Side-chain changes in a minibinder against a RiboL-PSP-HEPN domain-containing protein

The starting design was a highly charged, 73-residue minibinder that the model could not place reliably on its target, a RiboL-PSP-HEPN domain-containing protein. All complexes described here were computed, and every binding outcome is a prediction drawn from them, not a measurement.

Target sequence: MKSIDSVQLFQKIDSVISDIKSFTLPQSATTYLAKFLVVYICGIYEEIIESTITEMVKNLNKNEVSNFVKKSLDKLFRNPNMDKIIELFSMFENQTWMAELKNLSQSSKTALNSIVENKNSLAHGQSLSMMTISDIENYYIQSKIVIEKIDDLLLQ

Starting design: DELERLKRLFRKLFEDVRERLRRRSGDGDGDGEEIEKAIRKILKVAEKIADAQEEAEKKKKKKKKDDDDDDDD

Here is the predicted structure of the unmutated complex.
């Protein structure tokens, strides 16, 4: 992974998970922390993807374009499941990038989709699926492979 | 000490999530508002859990410090 910002953002997730695991908590507290963790991971994934694209565009030395791209992504790119990522990346018209994203393991794609689906359930007032902190940590470990691939492709 | 760390964790998570939702709230996004409401409820519950634990610890310390026997008062 090539972006310093992406490394620091993943470290924030790692730190939160480590802190949660360092506590002896009642089940009610772990239920609420699981909900926070899902929203937190999803938001960080959005930020990594946007900042990596913005960093790529900044390397062209046109601040007006990178500002426009950043503001456009802030408005348009949400809920980064695999379908949204593929839709976004199709606009670059890079067949190699598209093939690399589609060839990612099914387990990493499913883990990413599960995190985003659980965040969306909160937005609609629905109960989360019965995810534990351990389940979310496993989905994070697998889904971050997708985010790391994006960083590698964009910042070659 | 552990309780203080838990309060800081919930507050840190809440502030980070709220800041990300604000950057995207220019259109009055309904999903962002519902997520913020859910997170705000979660923070209130965390504060109640912390207050209940602090009260229980205060009662345990008072009981241990003062009494071998009952208080003379």
């Amino acid at each position: 992974m090539k972006s310093i910002d992406s490394v620091q953002l993943f470290q924030k997730i790692d730190s939160v998970i480590s802190d949660i695991k360092s506590f002896t908590l009642p089940q009610s507290a772990t239920t609420y922390l699981a909900k926070f963790l899902v929203v937190y991971i999803c938001g960080i994934y959005e930020e990594i993807i946007e900042s990596t694209i913005t960093e790529m565009v900044k390397n062209l030395n046109k601040n007006e374009v990178s500002n426009f791209v950043k503001k456009s992504l802030d408005k348009l790119f949400r809920n980064p499941n695999m379908d949204k990522i593929i839709e976004l990346f199709s606009m670059f018209e890079n067949q190699t990038w598209m093939a690399e994203l589609k060839n990612l393991s099914q387990s990493s794609k499913t883990a990413l989709n599960s995190i985003v689906e659980n965040k969306n359930s909160l937005a609609h007032g629905q109960s989360l699926s019965m995810m534990t902190i351990s389940d979310i940590e496993n989905y994070y470990i697998q889904s971050k492979i997708v985010i790391e691939k994006i960083d590698d492709l964009l910042l070659q | 000490d552990e309780l203080e760390r838990l309060k800081r964790l919930f507050r840190k998570l809440f502030e980070d999530v709220r800041e990300r939702l604000r950057r995207r709230s220019g259109d009055g996004d309904g999903d962002g508002e519902e997520i913020e409401k859910a997170i705000r409820k979660i923070l209130k519950v965390a504060e109640k859990i912390a207050d209940a634990q602090e009260e229980a610890e205060k009662k345990k310390k008072k009981k241990k410090k003062d009494d071998d026997d009952d208080d003379d008062d």

Each round applied one or more changes to the working design, the best binder up to that point.

Round 1 made the change Arg24Lys in the binder's first helix, and the predicted effect was positive. The binder now took a defined position, with Lys24 forming a salt bridge to target Glu50 and lying against Glu46 and Asp74. It also hydrogen-bonded to the backbone of target Leu73 and Phe77, while its own backbone bonded to Arg78. Lysine's compact ammonium group may fit this acidic site better than arginine's broad guanidinium. The change was kept.

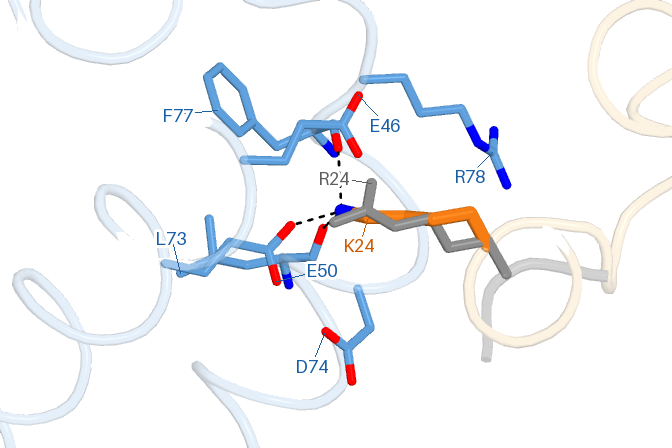
Arg24Lys beside target Glu46, Glu50, Asp74 and Arg78, with the old side chain gray, the new one orange and target residues blue. Dashes in these pictures mark polar contacts in a single prediction; the text counts only contacts that most of the models share.

In round 2, Ile39Leu in the second helix was predicted to strengthen binding. Isoleucine had touched target Phe36, whereas leucine reached both Phe36 and Val39. The two side chains are the same size, but leucine branches farther from the backbone, which probably let it cover more of this hydrophobic patch. Leu39 entered the working design.

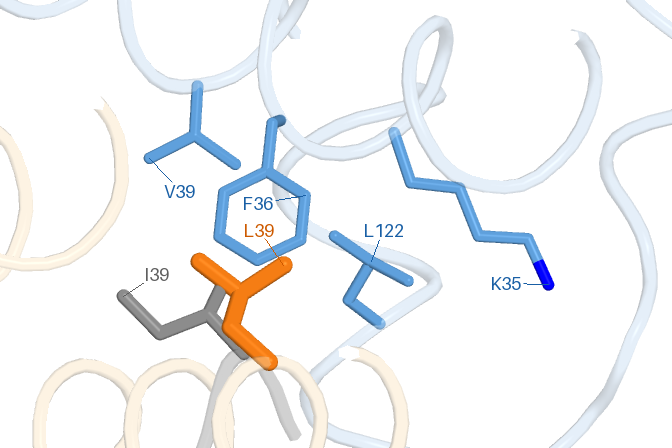
Ile39Leu with target Lys35, Phe36, Val39 and Leu122.

Round 3 tried Arg20Asn, which made the design less likely to bind, by the model. Arginine had rested on target Gly43 and formed a salt bridge with Glu47, although it lay near the like charge of target Lys12. The shorter, neutral asparagine retained only Gly43, suggesting that the salt bridge outweighed any repulsion. Arg20 stayed.

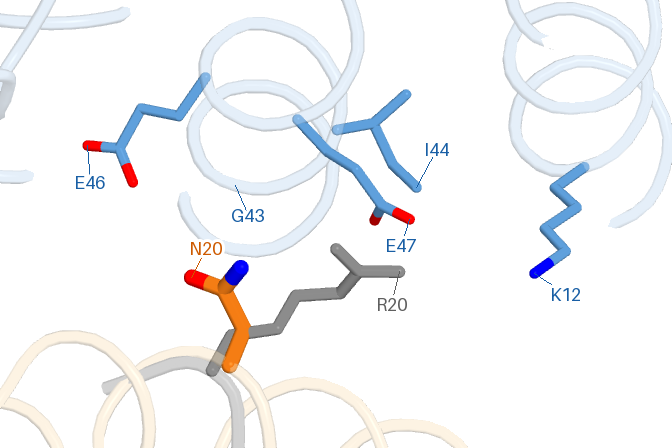
Arg20Asn near target Lys12, Gly43 and Glu47.

Arg20Pro, in round 4, also had a negative predicted effect. Proline made no lasting contact with the target, and a new contact between binder Leu21 and target Val39 evidently did not compensate. Proline also lacks the amide hydrogen used in helical hydrogen bonding, so it may have strained the first helix. The change was dropped.

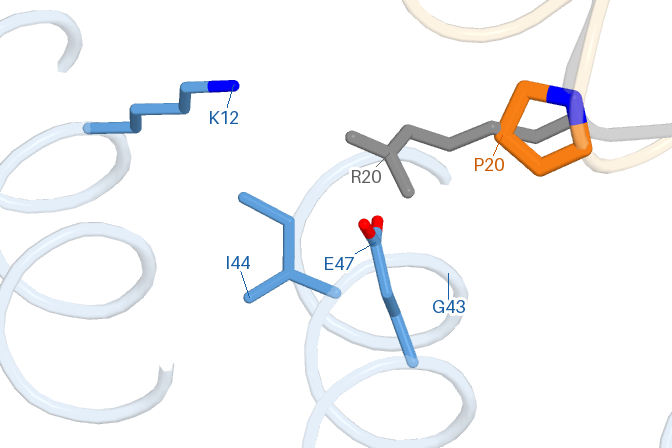
Arg20Pro with target Lys12, Gly43, Ile44 and Glu47.

Round 5 introduced Arg20Tyr, which was predicted to weaken binding greatly. The model no longer settled on a placement, leaving no new contacts to interpret. Tyrosine could not replace the salt bridge to target Glu47, and its rigid ring may also have fitted poorly over Gly43. Arginine was again retained.

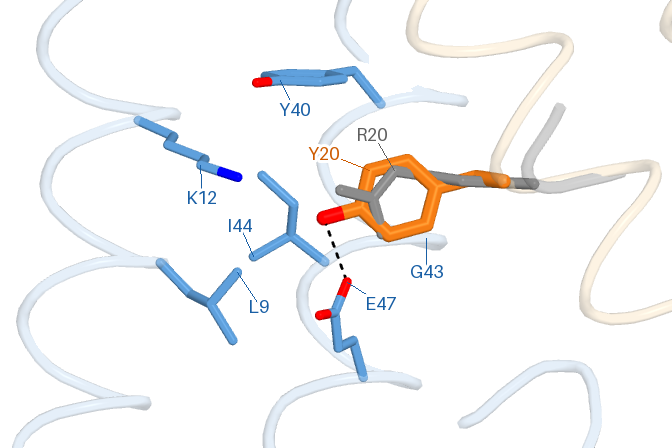
Arg20Tyr among target Tyr40, Gly43, Ile44 and Glu47.

With Leu13Phe in round 6, the model judged the design far less likely to bind. Leucine had nestled among target Val16, Phe36 and Tyr40, but the variant could not be positioned with confidence. Since phenylalanine is also hydrophobic, its greater size or flat shape was the likelier problem. Leu13 remained.

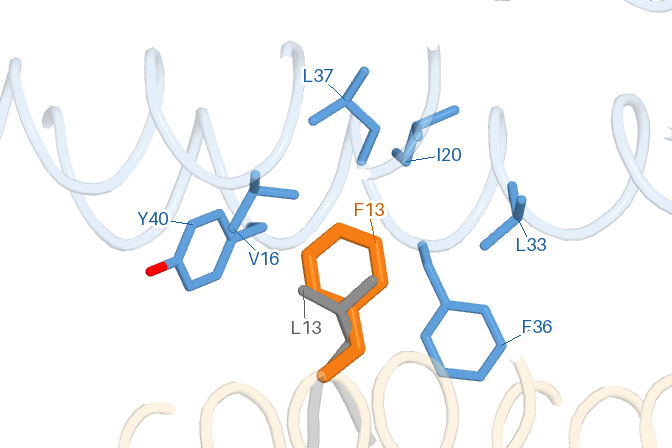
Leu13Phe with target Val16, Leu33, Phe36 and Tyr40.

Round 7 tested Ile42Asp, and its predicted effect was positive. Isoleucine had lain against target Tyr32, Lys35 and Phe36. Aspartate kept the Tyr32 contact and formed a salt bridge with Lys35, so a polar group appeared to suit this edge of the hydrophobic patch. Elsewhere, binder Gln53 reached target Pro26 and binder Phe14 lost target Phe36. Asp42 was carried forward.

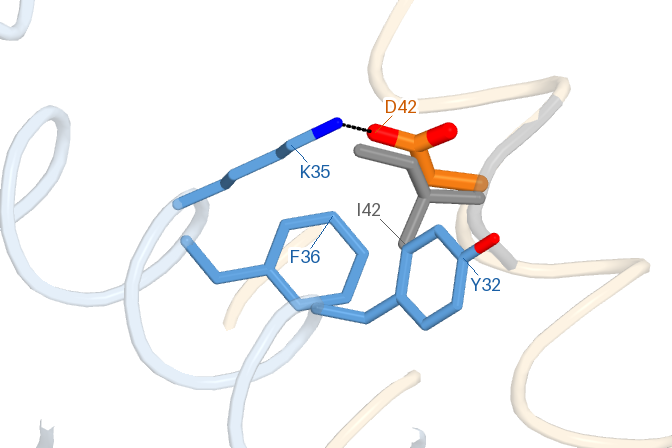
Ile42Asp beside target Tyr32, Lys35 and Phe36.

In round 8, Leu39Arg had a strongly negative predicted effect. Leucine by then touched target Lys35, Phe36 and Val39, and arginine kept only the last two. Binder Asp31 also lost target Ala123, and contacts shifted around binder Arg23 and Lys24. A positive charge was probably unwelcome on a nonpolar patch next to a lysine. The variant was set aside.

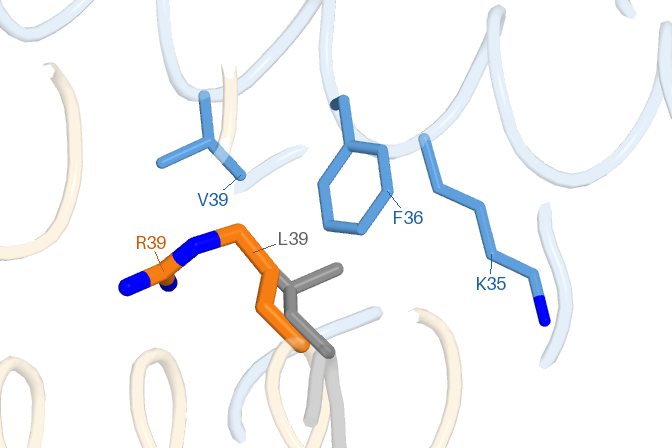
Leu39Arg with target Lys35, Phe36 and Val39.

Asp42Tyr, in round 9, left predicted binding essentially unchanged. Tyrosine lay against target Tyr32 and Lys35 without the salt bridge, and binder Phe14 regained target Phe36. A negative charge therefore seemed dispensable here, with a polar aromatic side chain serving about as well. The working design kept Asp42.

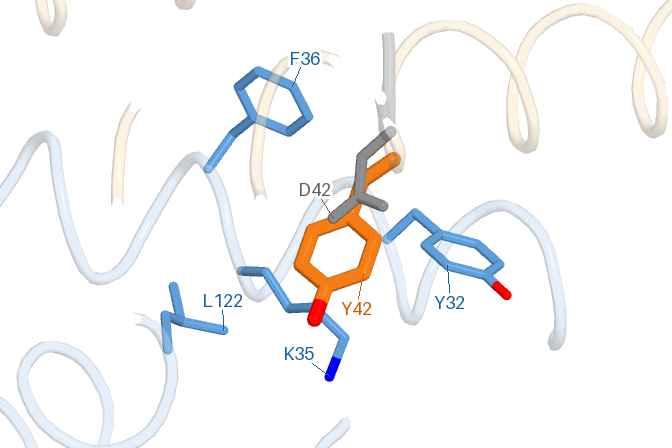
Asp42Tyr near target Tyr32, Lys35 and Phe36.

Round 10 combined Arg5Met, Lys24His and Ile49Leu, which together were predicted to weaken binding. Met5 stayed on target Phe23 but lacked arginine's hydrogen bond to Ser22. His24 kept hydrogen bonds with target Asp74 and Arg78 but lost the Glu50 salt bridge and the bonds to the Leu73 and Phe77 backbone. Leu49 touched target Ser28 as well as Tyr32. The shorter, mostly neutral histidine was a plausible cause, although no variant isolated it. None of the three was kept.

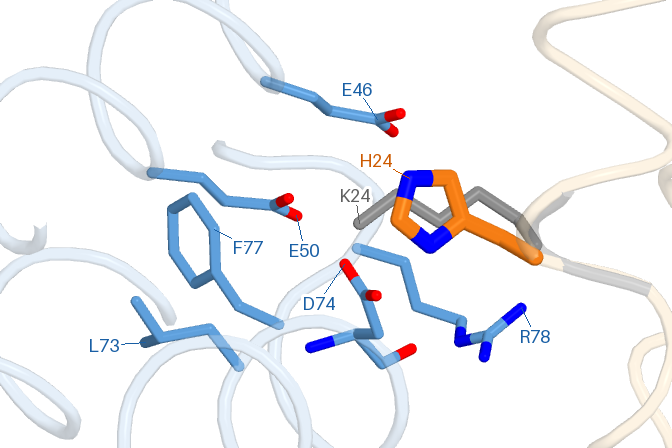
Lys24His with target Glu50, Leu73, Asp74, Phe77 and Arg78.

Leu6Phe, Arg20Glu and Ile49Val came together in round 11 and made binding less likely, by the model. Phe6 kept target Leu25 and exchanged Phe23 for Ala29, while the smaller Val49 lost target Tyr32. Glu20 touched target Tyr40 and Gly43 but put a negative charge near Glu47, arginine's former partner. That repulsion was consistent with the earlier results at position 20, though its share of the loss was unknown. All three were discarded.

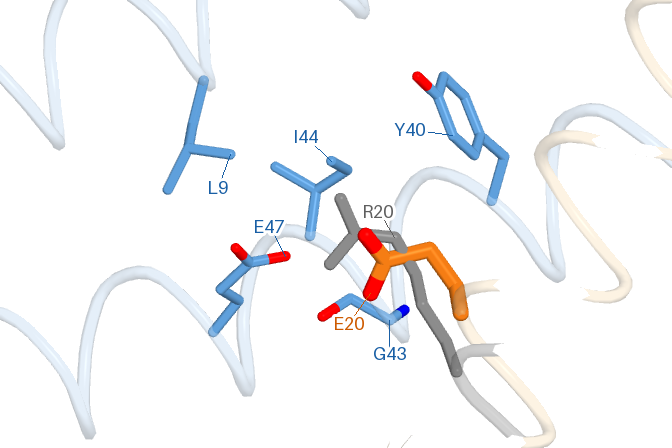
Arg20Glu beside target Tyr40, Gly43 and Glu47.

Round 12 tried Leu39Phe, which was predicted to weaken binding sharply. The ring touched target Phe36 and Val39 but not Lys35, and binder Glu34 and Ile35 lost target Ala123 and Leu122, respectively. The extra bulk may have levered the start of the second helix away from the target. Leu39 was retained.

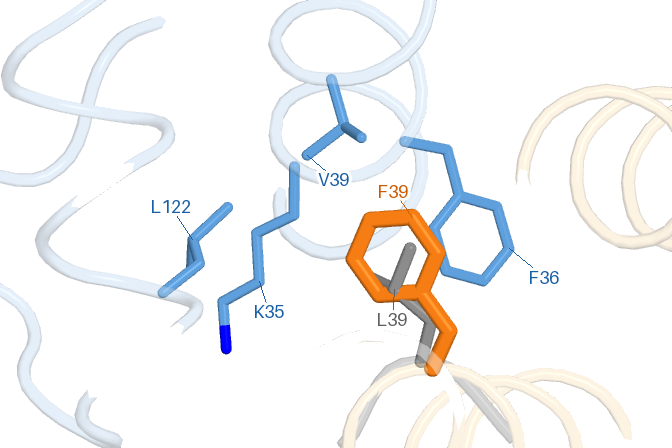
Leu39Phe among target Lys35, Phe36, Val39 and Leu122.

For Val17Asn in round 13, the predicted effect was positive. Asparagine preserved valine's contacts with target Val39 and Tyr40 and added hydrogen bonds to the backbone of Phe36 and Tyr40. A small amide apparently could use backbone groups within this largely nonpolar surface, which valine's side chain cannot do. Binder Leu9 also gained target Leu33, while binder Gln53 lost Pro26. Asn17 joined the working design.

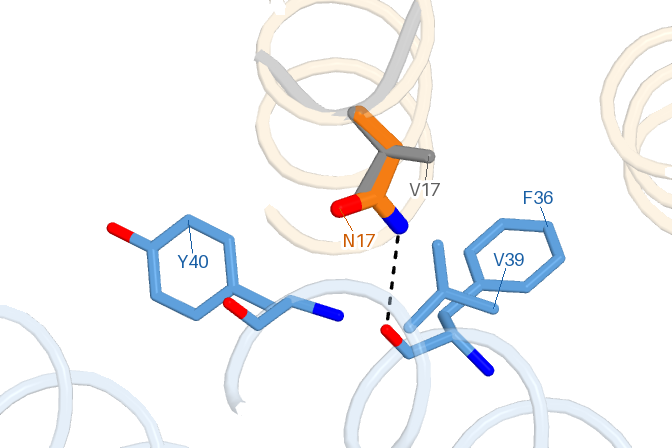
Val17Asn with target Phe36, Val39 and Tyr40.

Round 14 applied Leu13Asp, Glu34Asp and Leu39Tyr, and the model found the result much less likely to bind. No reliable complex emerged. Both leucines had occupied the hydrophobic surface around target Phe36, and Glu34 had touched target Ala123. Burying a charge at position 13 was probably costly, but the effects of the three changes could not be separated. None was adopted.

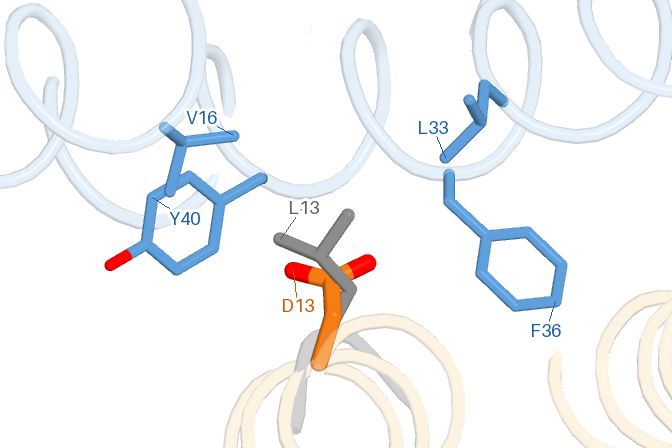
Leu13Asp, laid onto the earlier design's pose, with target Val16, Leu33, Phe36 and Tyr40.

In round 15, Glu2Asp was about neutral for predicted binding. Glutamate had rested on target Phe23 and hydrogen-bonded to the Thr24 backbone, whereas the shorter aspartate only grazed Phe23. These contacts at the binder's tip seemed to matter little. The working design stayed as it was.

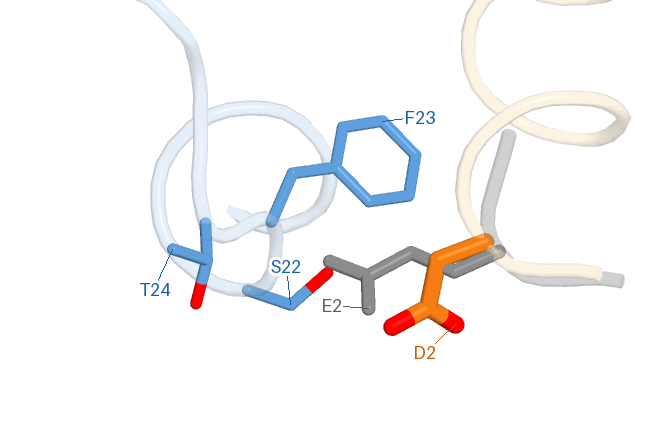
Glu2Asp near target Ser22, Phe23 and Thr24.

Round 16 tested Leu39Tyr alone, with a large negative predicted effect. Of leucine's partners, tyrosine retained only target Phe36. Binder Ile35 lost target Val39 and Leu122, and binder Asp31 lost Ala123. As with phenylalanine, a ring here appeared to displace the neighboring turns of helix, and it may have contributed to the outcome of round 14. The change was rejected.

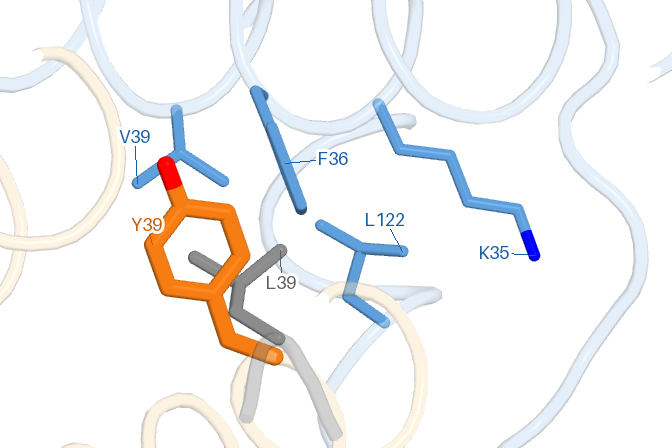
Leu39Tyr beside target Lys35, Phe36, Val39 and Leu122.

Round 17 brought together Glu2Asp, Asp27Tyr and Ala46Val, and the set was predicted to strengthen binding. Asp2 touched target Phe23 without the bond to Thr24. Tyr27 kept aspartate's contact with target Lys75 and added Asp74, removing a negative charge near that acidic residue. Val46 sat against target Tyr32, which alanine had scarcely reached. Elsewhere, binder Phe14 regained target Phe36, and binder Leu9 lost Ile20 and Phe23. Because Glu2Asp alone had been neutral, the gain probably came from one or both of the larger side chains. All three were kept.

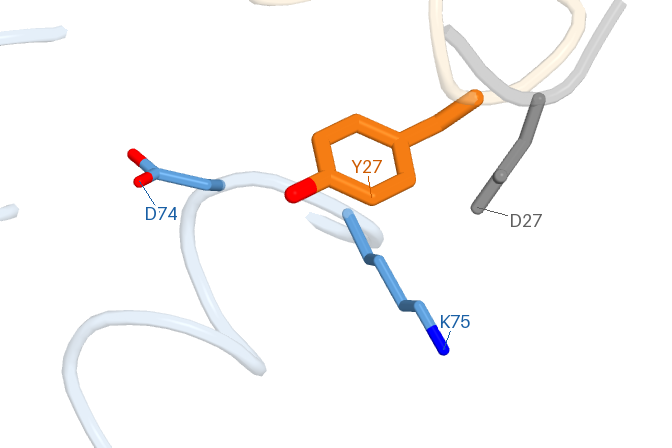
Asp27Tyr with target Asp74 and Lys75.

In round 18, the binder change Lys12Phe made no appreciable difference to predicted binding. Phenylalanine lay against target Tyr40, which lysine had only brushed, and binder Leu9 recovered target Phe23. The contacts did not explain why this added packing brought no benefit. The change was not carried forward.

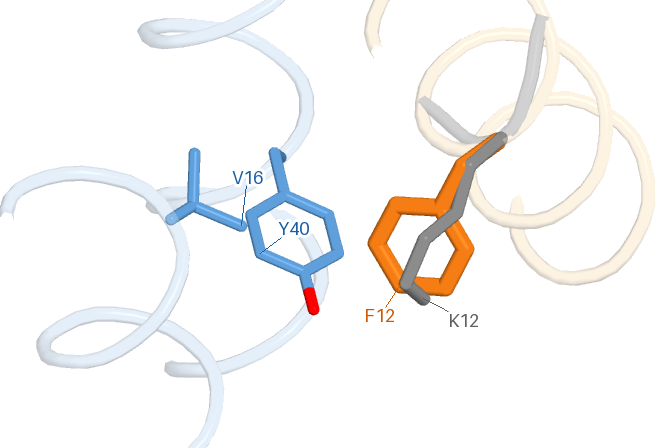
Lys12Phe beside target Val16 and Tyr40.

The best design overall was that of round 17, carrying Glu2Asp, Val17Asn, Arg24Lys, Asp27Tyr, Ile39Leu, Ile42Asp and Ala46Val. By the model, it was far more likely to bind than the starting design, and its interface was predicted with confidence.

Final design: DDLERLKRLFRKLFEDNRERLRRKSGYGDGDGEEIEKALRKDLKVVEKIADAQEEAEKKKKKKKKDDDDDDDD

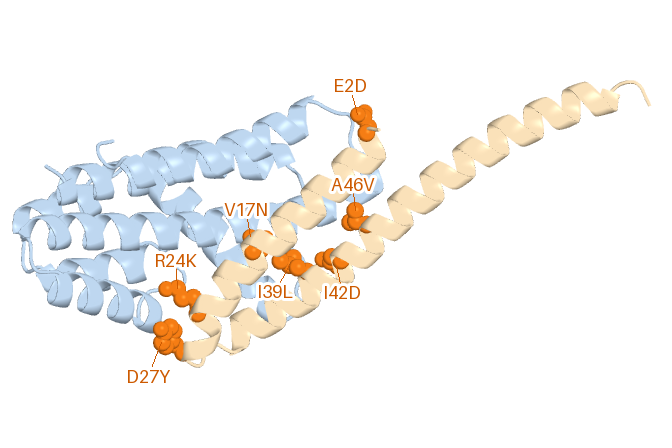
The whole final complex, with the target pale blue, the binder pale orange and side chains that differ from the start as orange spheres.

The predictions favored a binder whose two helices covered the hydrophobic surface of target Tyr32, Phe36, Val39 and Tyr40. Binder Phe10, Leu13, Phe14, Ile35 and Leu39 lined that surface, and leucine was preferred over every alternative tried at positions 13 and 39. A small amide at binder position 17 added bonds to the target backbone. Next to this core, the model favored long, positive side chains facing the target's acids, with binder Arg20 on Glu47 and binder Lys24 on Glu50 and the backbone around Asp74.

At the edges, binder position 42 did about equally well with aspartate or tyrosine beside target Lys35, while binder Tyr27 and Val46 were favored only as part of a set. Binder positions 2 and 12 tolerated the changes tried. The predictions argued against aromatic rings at binder positions 13 and 39, arginine at 24 or 39, any of the tested replacements for Arg20 and, less certainly, a charge at position 13.